# Side-chain replacements in an antibody Fv designed against a Knr4/Smi1-like protein

## Starting design

The target is a bacterial Knr4/Smi1-like domain-containing protein, possibly a single domain of it.

Target sequence: MKPRGMDYIEKASRKYGGALSLHPPYEGPEDGRVPEELYSVLRVSDGVSETMNAPGGGETEIAWIIYTHEMILRWSSFYNENYGVCGAVFSDDGADCVYILKYDGTVACFDCAYNEEFKTAESLSDFFL

Starting Fv: VH: QVQLLESGAVLARPGTSVKISCKASGFNIELYLIHWVKQRPGQGLEWIGGNFLYFDLTMYDPKFQGRVTITADTSTSTVFMELSSLRSEDTAVYYCARGAKIILQYWGQGTLVTVSS VL: DIQMTQSPSSLSASVGDRVTITCKASQDIRDKLSWYQQKPEKAPKSLIYYAGRLADGVPSRFSGSGSGTDYTLTISSLQPEDFATYYCLQYRYKPSTFGGGTKVEIK

A model of the two together, with the target as the first chain:
Amino acid sequence: MKPRGMDYIEKASRKYGGALSLHPPYEGPEDGRVPEELYSVLRVSDGVSETMNAPGGGETEIAWIIYTHEMILRWSSFYNENYGVCGAVFSDDGADCVYILKYDGTVACFDCAYNEEFKTAESLSDFFL
Amino acid sequence: QVQLLESGAVLARPGTSVKISCKASGFNIELYLIHWVKQRPGQGLEWIGGNFLYFDLTMYDPKFQGRVTITADTSTSTVFMELSSLRSEDTAVYYCARGAKIILQYWGQGTLVTVSS
Amino acid sequence: DIQMTQSPSSLSASVGDRVTITCKASQDIRDKLSWYQQKPEKAPKSLIYYAGRLADGVPSRFSGSGSGTDYTLTISSLQPEDFATYYCLQYRYKPSTFGGGTKVEIK
Repeated sequence: MKPRGMDYIEKASRKYGGALSLHPPYEGPEDGRVPEELYSVLRVSDGVSETMNAPGGGETEIAWIIYTHEMILRWSSFYNENYGVCGAVFSDDGADCVYILKYDGTVACFDCAYNEEFKTAESLSDFFL
Repeated sequence: QVQLLESGAVLARPGTSVKISCKASGFNIELYLIHWVKQRPGQGLEWIGGNFLYFDLTMYDPKFQGRVTITADTSTSTVFMELSSLRSEDTAVYYCARGAKIILQYWGQGTLVTVSS
Repeated sequence: DIQMTQSPSSLSASVGDRVTITCKASQDIRDKLSWYQQKPEKAPKSLIYYAGRLADGVPSRFSGSGSGTDYTLTISSLQPEDFATYYCLQYRYKPSTFGGGTKVEIK
């Protein structure tokens, strides 16, 4: 039986098709602003990023598929304070859209360029299909 | 009423530095990624770098790394770009631009830098 | 860096013509592509983002399409104010990179 967070990571790998980088697990205390579903991932990997090889060698992180615990807190605070967004900001599209896990379990996209929020998935599991 | 007003044209000698200002009005410069874009005469657009003060993030295209410094003064709502060790290929118009993050919705009028050889 | 190959580099068209401009990315950019219009001696203006969404105030004769590596800007019926240079920008990968531009001229 594998952890539920590992199932989300495997779904993300299939959806995005890139080289995913895992990070040391988050081992700190839980914050009430972060839903349990995100901790199922964070306890396996504190954030999940996409990387590519740099021309001079090594790897360069090019996107965050799931933010680290600290990033979730910082970005959630930013969007709540400055745009009134409610929920946990856990990812982005590499542009002006951030993805939010709402407290009812749905996933929304917030486009800060136009101050618009809309539902994009019924659950975190559906978001990665 | 979002506006970006850049400093005036500069005539500079090779090997010197230039510092361009971008004064913002109608928004808080801490809450948006402010970009810098270069355009040589008769040529296309090239992204230089940007900074997002809320997150203490500054980013540069590697081609400019080491010669460009982006700073800000929140008390005057102004972002600066300094380009050092000027060369003739640095003759260009330099734009500051703002989006919410990446999409460049608002642009300054551009600052012409001429590097005399 | 992601190379953006924009074509054609210039074209001539008459008012009322349908105009098509393409950008090809060296890698899949997952629709993270915007289009800008620039008139001589002016700053660029945003036209399209996310490959196909119109920016505020942009006329509906402009449209964007494409996916993966191949993207297209279409002007369905060219107007006199549309004679300009057009640039694509990919923003999936850092650094963000512009296409070389397409100059649209009246003829």

All structures are computed, as is every judgment of whether a change helps or harms binding. Numbering is sequential along each chain. Antibody residues are marked HC (heavy chain) or LC (light chain), and unmarked residues belong to the target.

HC L31, HC F52, HC Y54 and HC F55 gather around F78 on a target helix. CDR-H3 lies against the loop bearing A95 and D96, which LC K32 and LC Y50 meet at D93. LC R30 and LC R92 form salt bridges with E50, and LC R53 with D111.

## Step 1: HC Y32→S

In the HC Y32→S variant, the predicted interaction is greatly weakened, and the starting design is retained. This CDR-H1 tyrosine only grazes Y83, yet with serine the Fv cannot be placed reliably. So faint a contact does not explain the loss; the ring may instead support the antibody's own loops.

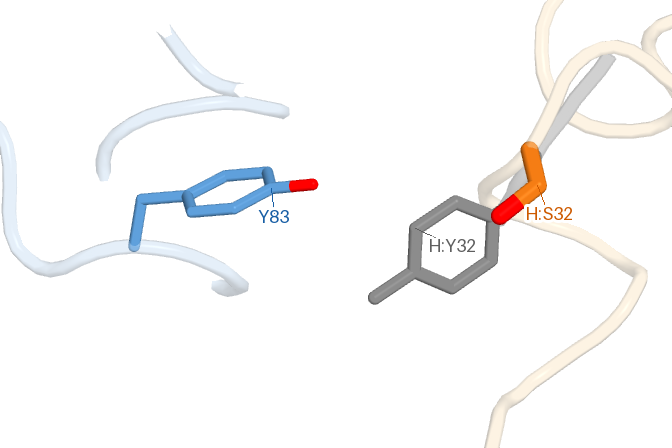
HC Y32→S near Y83, overlaid on the earlier pose, with the old side chain gray, the new one orange and target residues blue. Here and below, any dashes link polar atoms that lie close in one sampled model; the text follows the consensus of the predictions, so the two can differ.

## Step 2: HC Y54→S, HC F55→Y, LC R30→T and LC Y93→F

For these four replacements, the computed verdict is strongly unfavorable, and none is kept. No dependable binding mode emerges. Serine removes a CDR-H2 ring from F78, tyrosine adds a hydroxyl to the ring lying against R74, W75 and F78, and threonine cannot form the salt bridge to E50. LC Y93, beside M52 and I62, loses only its hydroxyl. Their effects cannot be separated.

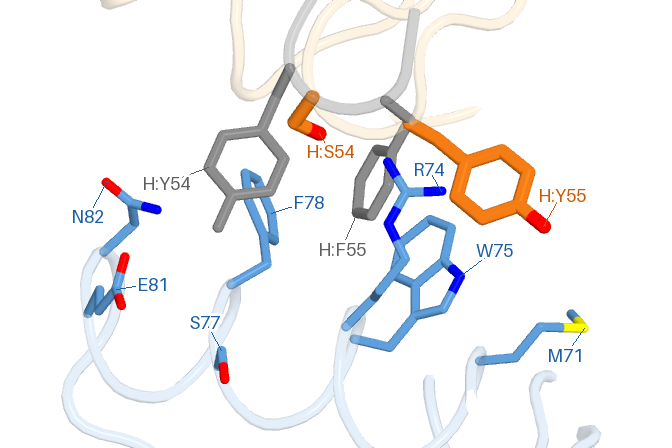
HC Y54→S and HC F55→Y, overlaid on the earlier pose, near R74, W75, F78 and N82.

## Step 3: HC L31→F, LC Y50→F and LC R92→A

Together, these replacements amount to a large predicted loss, leaving the starting design in place. The variant's orientation is uncertain. LC Y50 hydrogen-bonds to D93 and the C97 backbone, which a ring without a hydroxyl cannot do. Alanine forfeits the salt bridge to E50, while HC F31 adds bulk where leucine meets F78 and N82. Any of these could contribute.

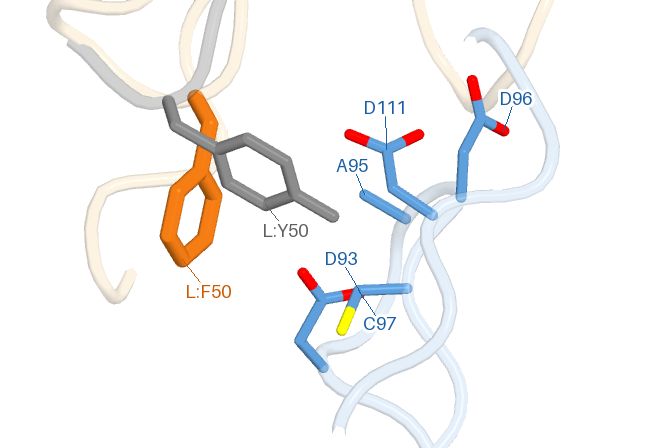
LC Y50→F, overlaid on the earlier pose, near D93, C97 and D111.

## Step 4: HC I102→M

HC I102→M improves predicted binding and gives the best design so far. Like isoleucine, methionine rests against A95 and hydrogen-bonds to D96 through its backbone. The differences appear in the light chain: LC K32 gains a salt bridge to D93 and contact with A95, while LC Y50 gains a hydrogen bond to D111 but stops packing against D93. LC R53 loses its D111 salt bridge. The flexible, unbranched side chain may let the neighboring loops settle more favorably.

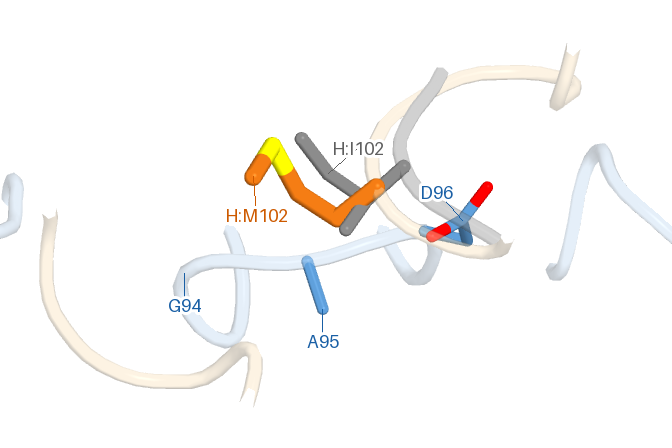
HC I102→M beside G94, A95 and D96.

## Step 5: HC I103→L, LC R53→K and LC A55→I

According to the prediction, this variant binds far worse than the best design so far, and it is discarded. Its placement is unresolved. HC I103 lies against D96 and bonds to it through the backbone, LC R53 now engages Y114 and E116, and LC A55 has no persistent target contact. The first two replacements preserve hydrophobicity and charge, so altered shape, or crowding by LC I55, may be responsible.

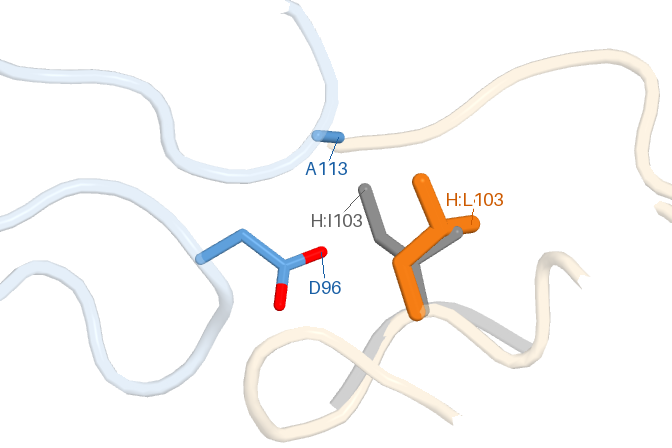
HC I103→L near D96 and A113.

## Step 6: LC Y91→L

In the LC Y91→L variant, the modelled interaction is much weaker, and tyrosine stays. This CDR-L3 ring sits against A95; with leucine, no reliable complex is obtained. The smaller side chain may leave a gap in this particular setting, although the contacts do not establish a cause.

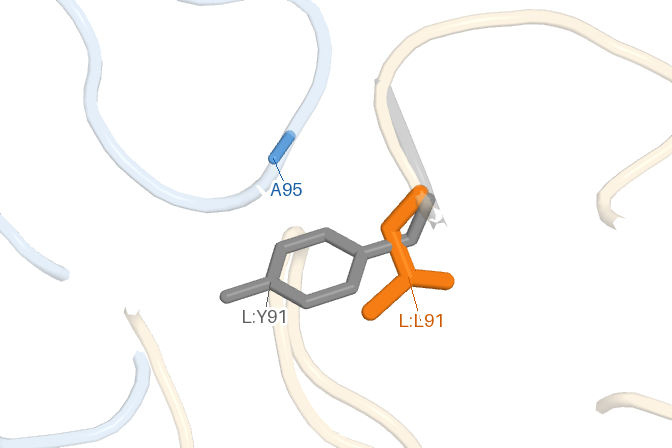
LC Y91→L beside A95, overlaid on the earlier pose.

## Step 7: HC Y54→F, HC F55→L, LC L54→Y and LC Y91→N

For this combination, the predicted verdict is strongly unfavorable, and it is dropped. No convincing pose is found. HC Y54 keeps its ring at F78, whereas HC F55 loses its own. LC L54, which skims Y114, becomes larger, and a polar amide replaces the ring against A95. Poorer nonpolar packing is plausible, but no replacement is isolated.

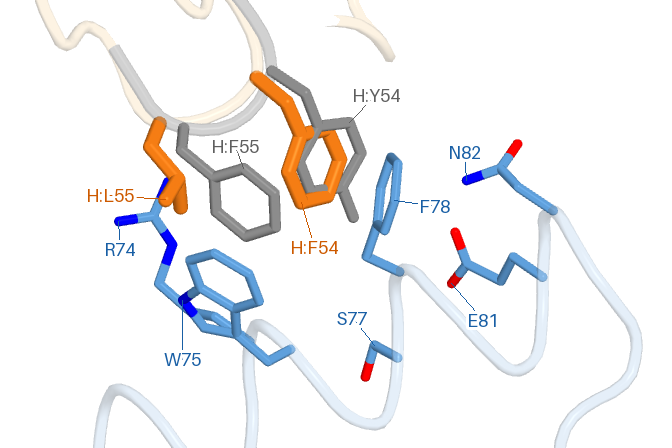
HC Y54→F and HC F55→L, overlaid on the earlier pose, near R74, W75 and F78.

## Step 8: HC F55→L

On its own, HC F55→L is a large computed loss and is not adopted. Leucine still meets R74 and W75 but no longer reaches F78. Farther away, LC Y50 loses contact with D111, and LC R53 its salt bridge to E116. Hydrophobicity alone appears insufficient: the flat phenyl ring probably matters because it spans this helical patch.

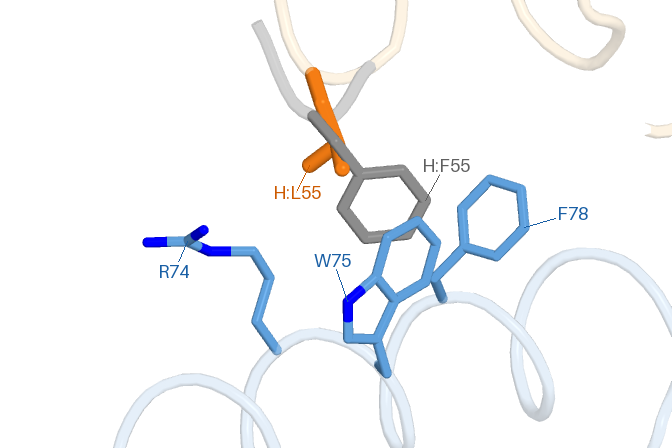
HC F55→L beside R74, W75 and F78.

## Step 9: HC L31→N, HC T58→K and LC K94→R

These replacements improve predicted binding, and all three are carried forward. HC N31 still packs against F78 and turns simple contact with N82 into a hydrogen bond. Where lysine only brushes G94, LC R94 bonds to its backbone and forms a salt bridge with E61. HC position 58 has no lasting contact with either side chain. The new polar interactions may outweigh the loss of the HC K101 bond to A95, its packing on D96 and the LC Y50 bond to D111.

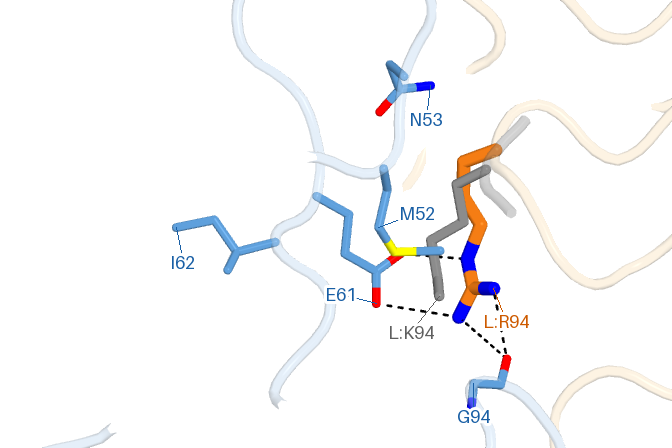
LC K94→R near E61, I62 and G94.

## Step 10: HC N31→F, HC K58→T and HC G99→S

This variant is predicted to bind far worse than the best design so far, and it is set aside. HC F31 retains contact with F78 but cannot hydrogen-bond to N82. HC positions 58 and 99 make no stable target contact before or after. The Fv shifts, HC A100 leaves A113, and the backbones of HC M102 and HC I103 release D96. Replacing glycine could reshape CDR-H3, though the bulkier HC F31 could also displace the Fv.

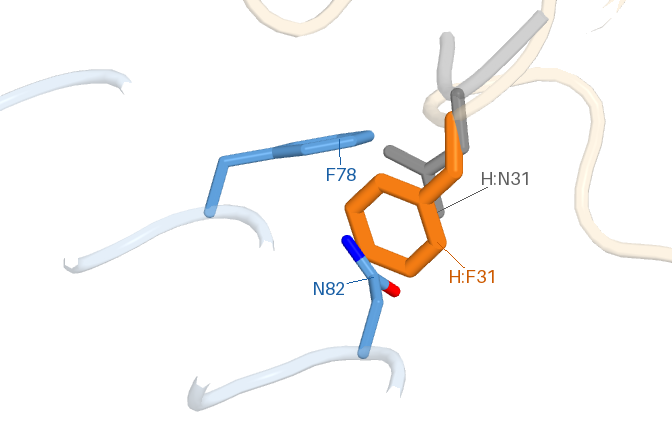
HC N31→F beside F78 and N82.

## Step 11: HC N31→P, HC M102→F, LC K32→W and LC R53→M

With these replacements, the computed interaction is greatly weakened, and none is retained. The complex is poorly defined. Tryptophan and methionine remove the positive charges paired with D93 and E116, proline lacks the amide that bonds to N82, and phenylalanine brings a rigid ring to the A95 contact. The exchange of polar groups for nonpolar ones probably suits this acidic surface poorly.

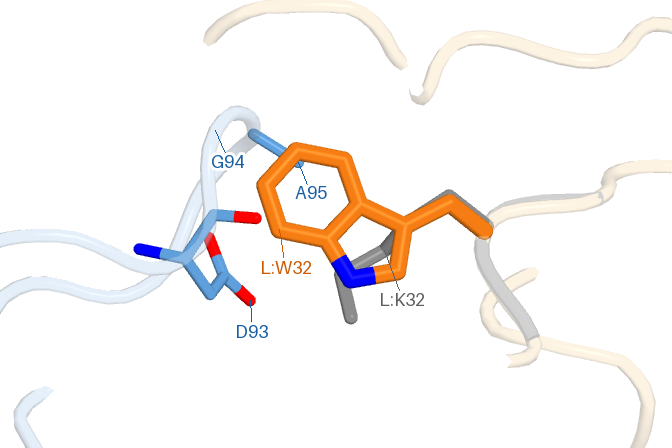
LC K32→W, overlaid on the earlier pose, near D93, G94 and A95.

## Step 12: HC F55→W and LC R92→Q

For this pair, the modelled verdict is strongly unfavorable, and the best design so far stands. The Fv has no trustworthy placement. Tryptophan may be too large for the site formed by R74, W75 and F78, and neutral glutamine cannot keep the salt bridge to E50. Either could account for the result.

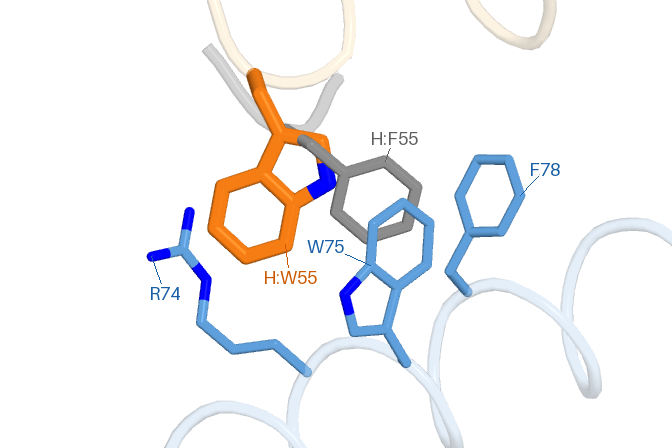
HC F55→W near R74, W75 and F78.

## Step 13: HC L104→P and LC Y93→F

This pair is a predicted gain, and both replacements are kept. LC F93 contacts I62 as well as M52, a nonpolar patch suited to a plain ring. HC position 104 stays clear of the target, but proline may stiffen CDR-H3. Elsewhere, LC R30 bonds to the Y16 backbone, LC R53 bonds to Y114 and LC Y50 meets A95, while the HC A100–A113 contact and LC R94–E61 salt bridge disappear. Since LC Y93→F also appears in step 2, that loss more likely reflects its companions.

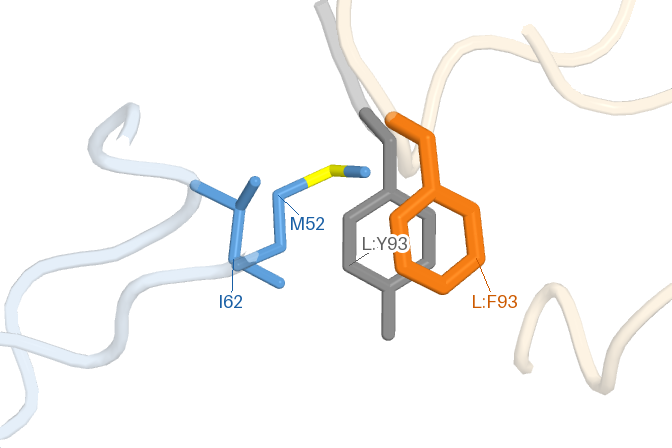
LC Y93→F beside M52 and I62.

## Step 14: HC L33→V, HC L57→M, LC L54→I and LC Y91→L

This set improves computed binding and is adopted. LC I54 gains a backbone hydrogen bond to Y114, HC M57 just reaches W75, and HC V33, like leucine, has no steady contact. LC L91 touches G94 and A95 only lightly, where tyrosine packs against A95. In addition, HC F52 gains W75, HC K101 regains packing on D96, and LC K32 bonds to the D93 backbone. LC Y91→L alone is strongly unfavorable in step 6, so its effect seems to depend on accompanying or intervening replacements.

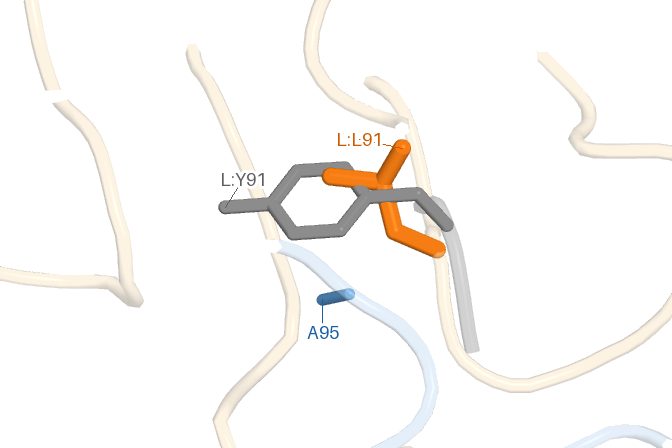
LC Y91→L beside A95.

## Final design

The step 14 variant is the best overall. It has a confidently modelled interface and is predicted to bind far better than the starting Fv.

Final Fv: VH: QVQLLESGAVLARPGTSVKISCKASGFNIENYVIHWVKQRPGQGLEWIGGNFLYFDMKMYDPKFQGRVTITADTSTSTVFMELSSLRSEDTAVYYCARGAKMIPQYWGQGTLVTVSS VL: DIQMTQSPSSLSASVGDRVTITCKASQDIRDKLSWYQQKPEKAPKSLIYYAGRIADGVPSRFSGSGSGTDYTLTISSLQPEDFATYYCLQLRFRPSTFGGGTKVEIK

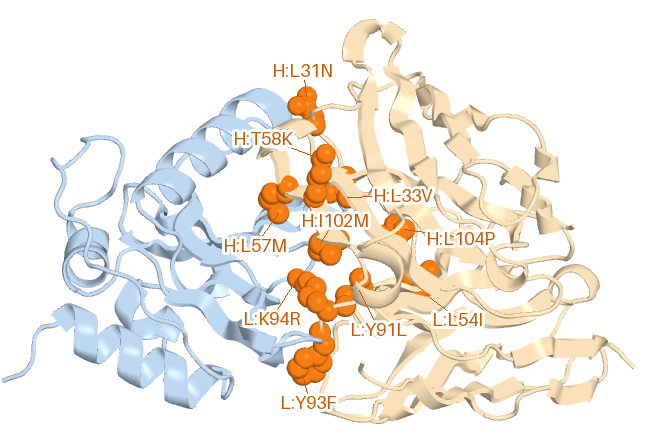
The final complex, with the target pale blue, the Fv pale orange and side chains differing from the start as orange spheres.

## What the target favors

The predictions favor aromatic rings at HC positions 52, 54 and 55 against the W75/F78 helix, especially phenylalanine at 55, with HC N31 bonding to N82. At the A95/D96 loop, they favor backbone hydrogen bonds from HC K101, HC M102 and HC I103, with a flexible methionine at 102. The surrounding acidic residues suit basic or hydrogen-bonding partners: LC R30 and LC R92 for E50, LC K32 and LC Y50 for D93, LC R53 for D111 and E116, and HC K101 for D92. LC F93 covers M52 and I62, while LC R94 bonds to the backbones of I62 and G94.

The clearest replacements to avoid are HC Y32→S and HC F55→L, each a large predicted loss alone. Removing the polar partners of acidic residues, or placing a ring at HC position 31, also looks unfavorable, although that evidence comes only from combinations. Leucine at LC position 91 is supported only in the context of the final design.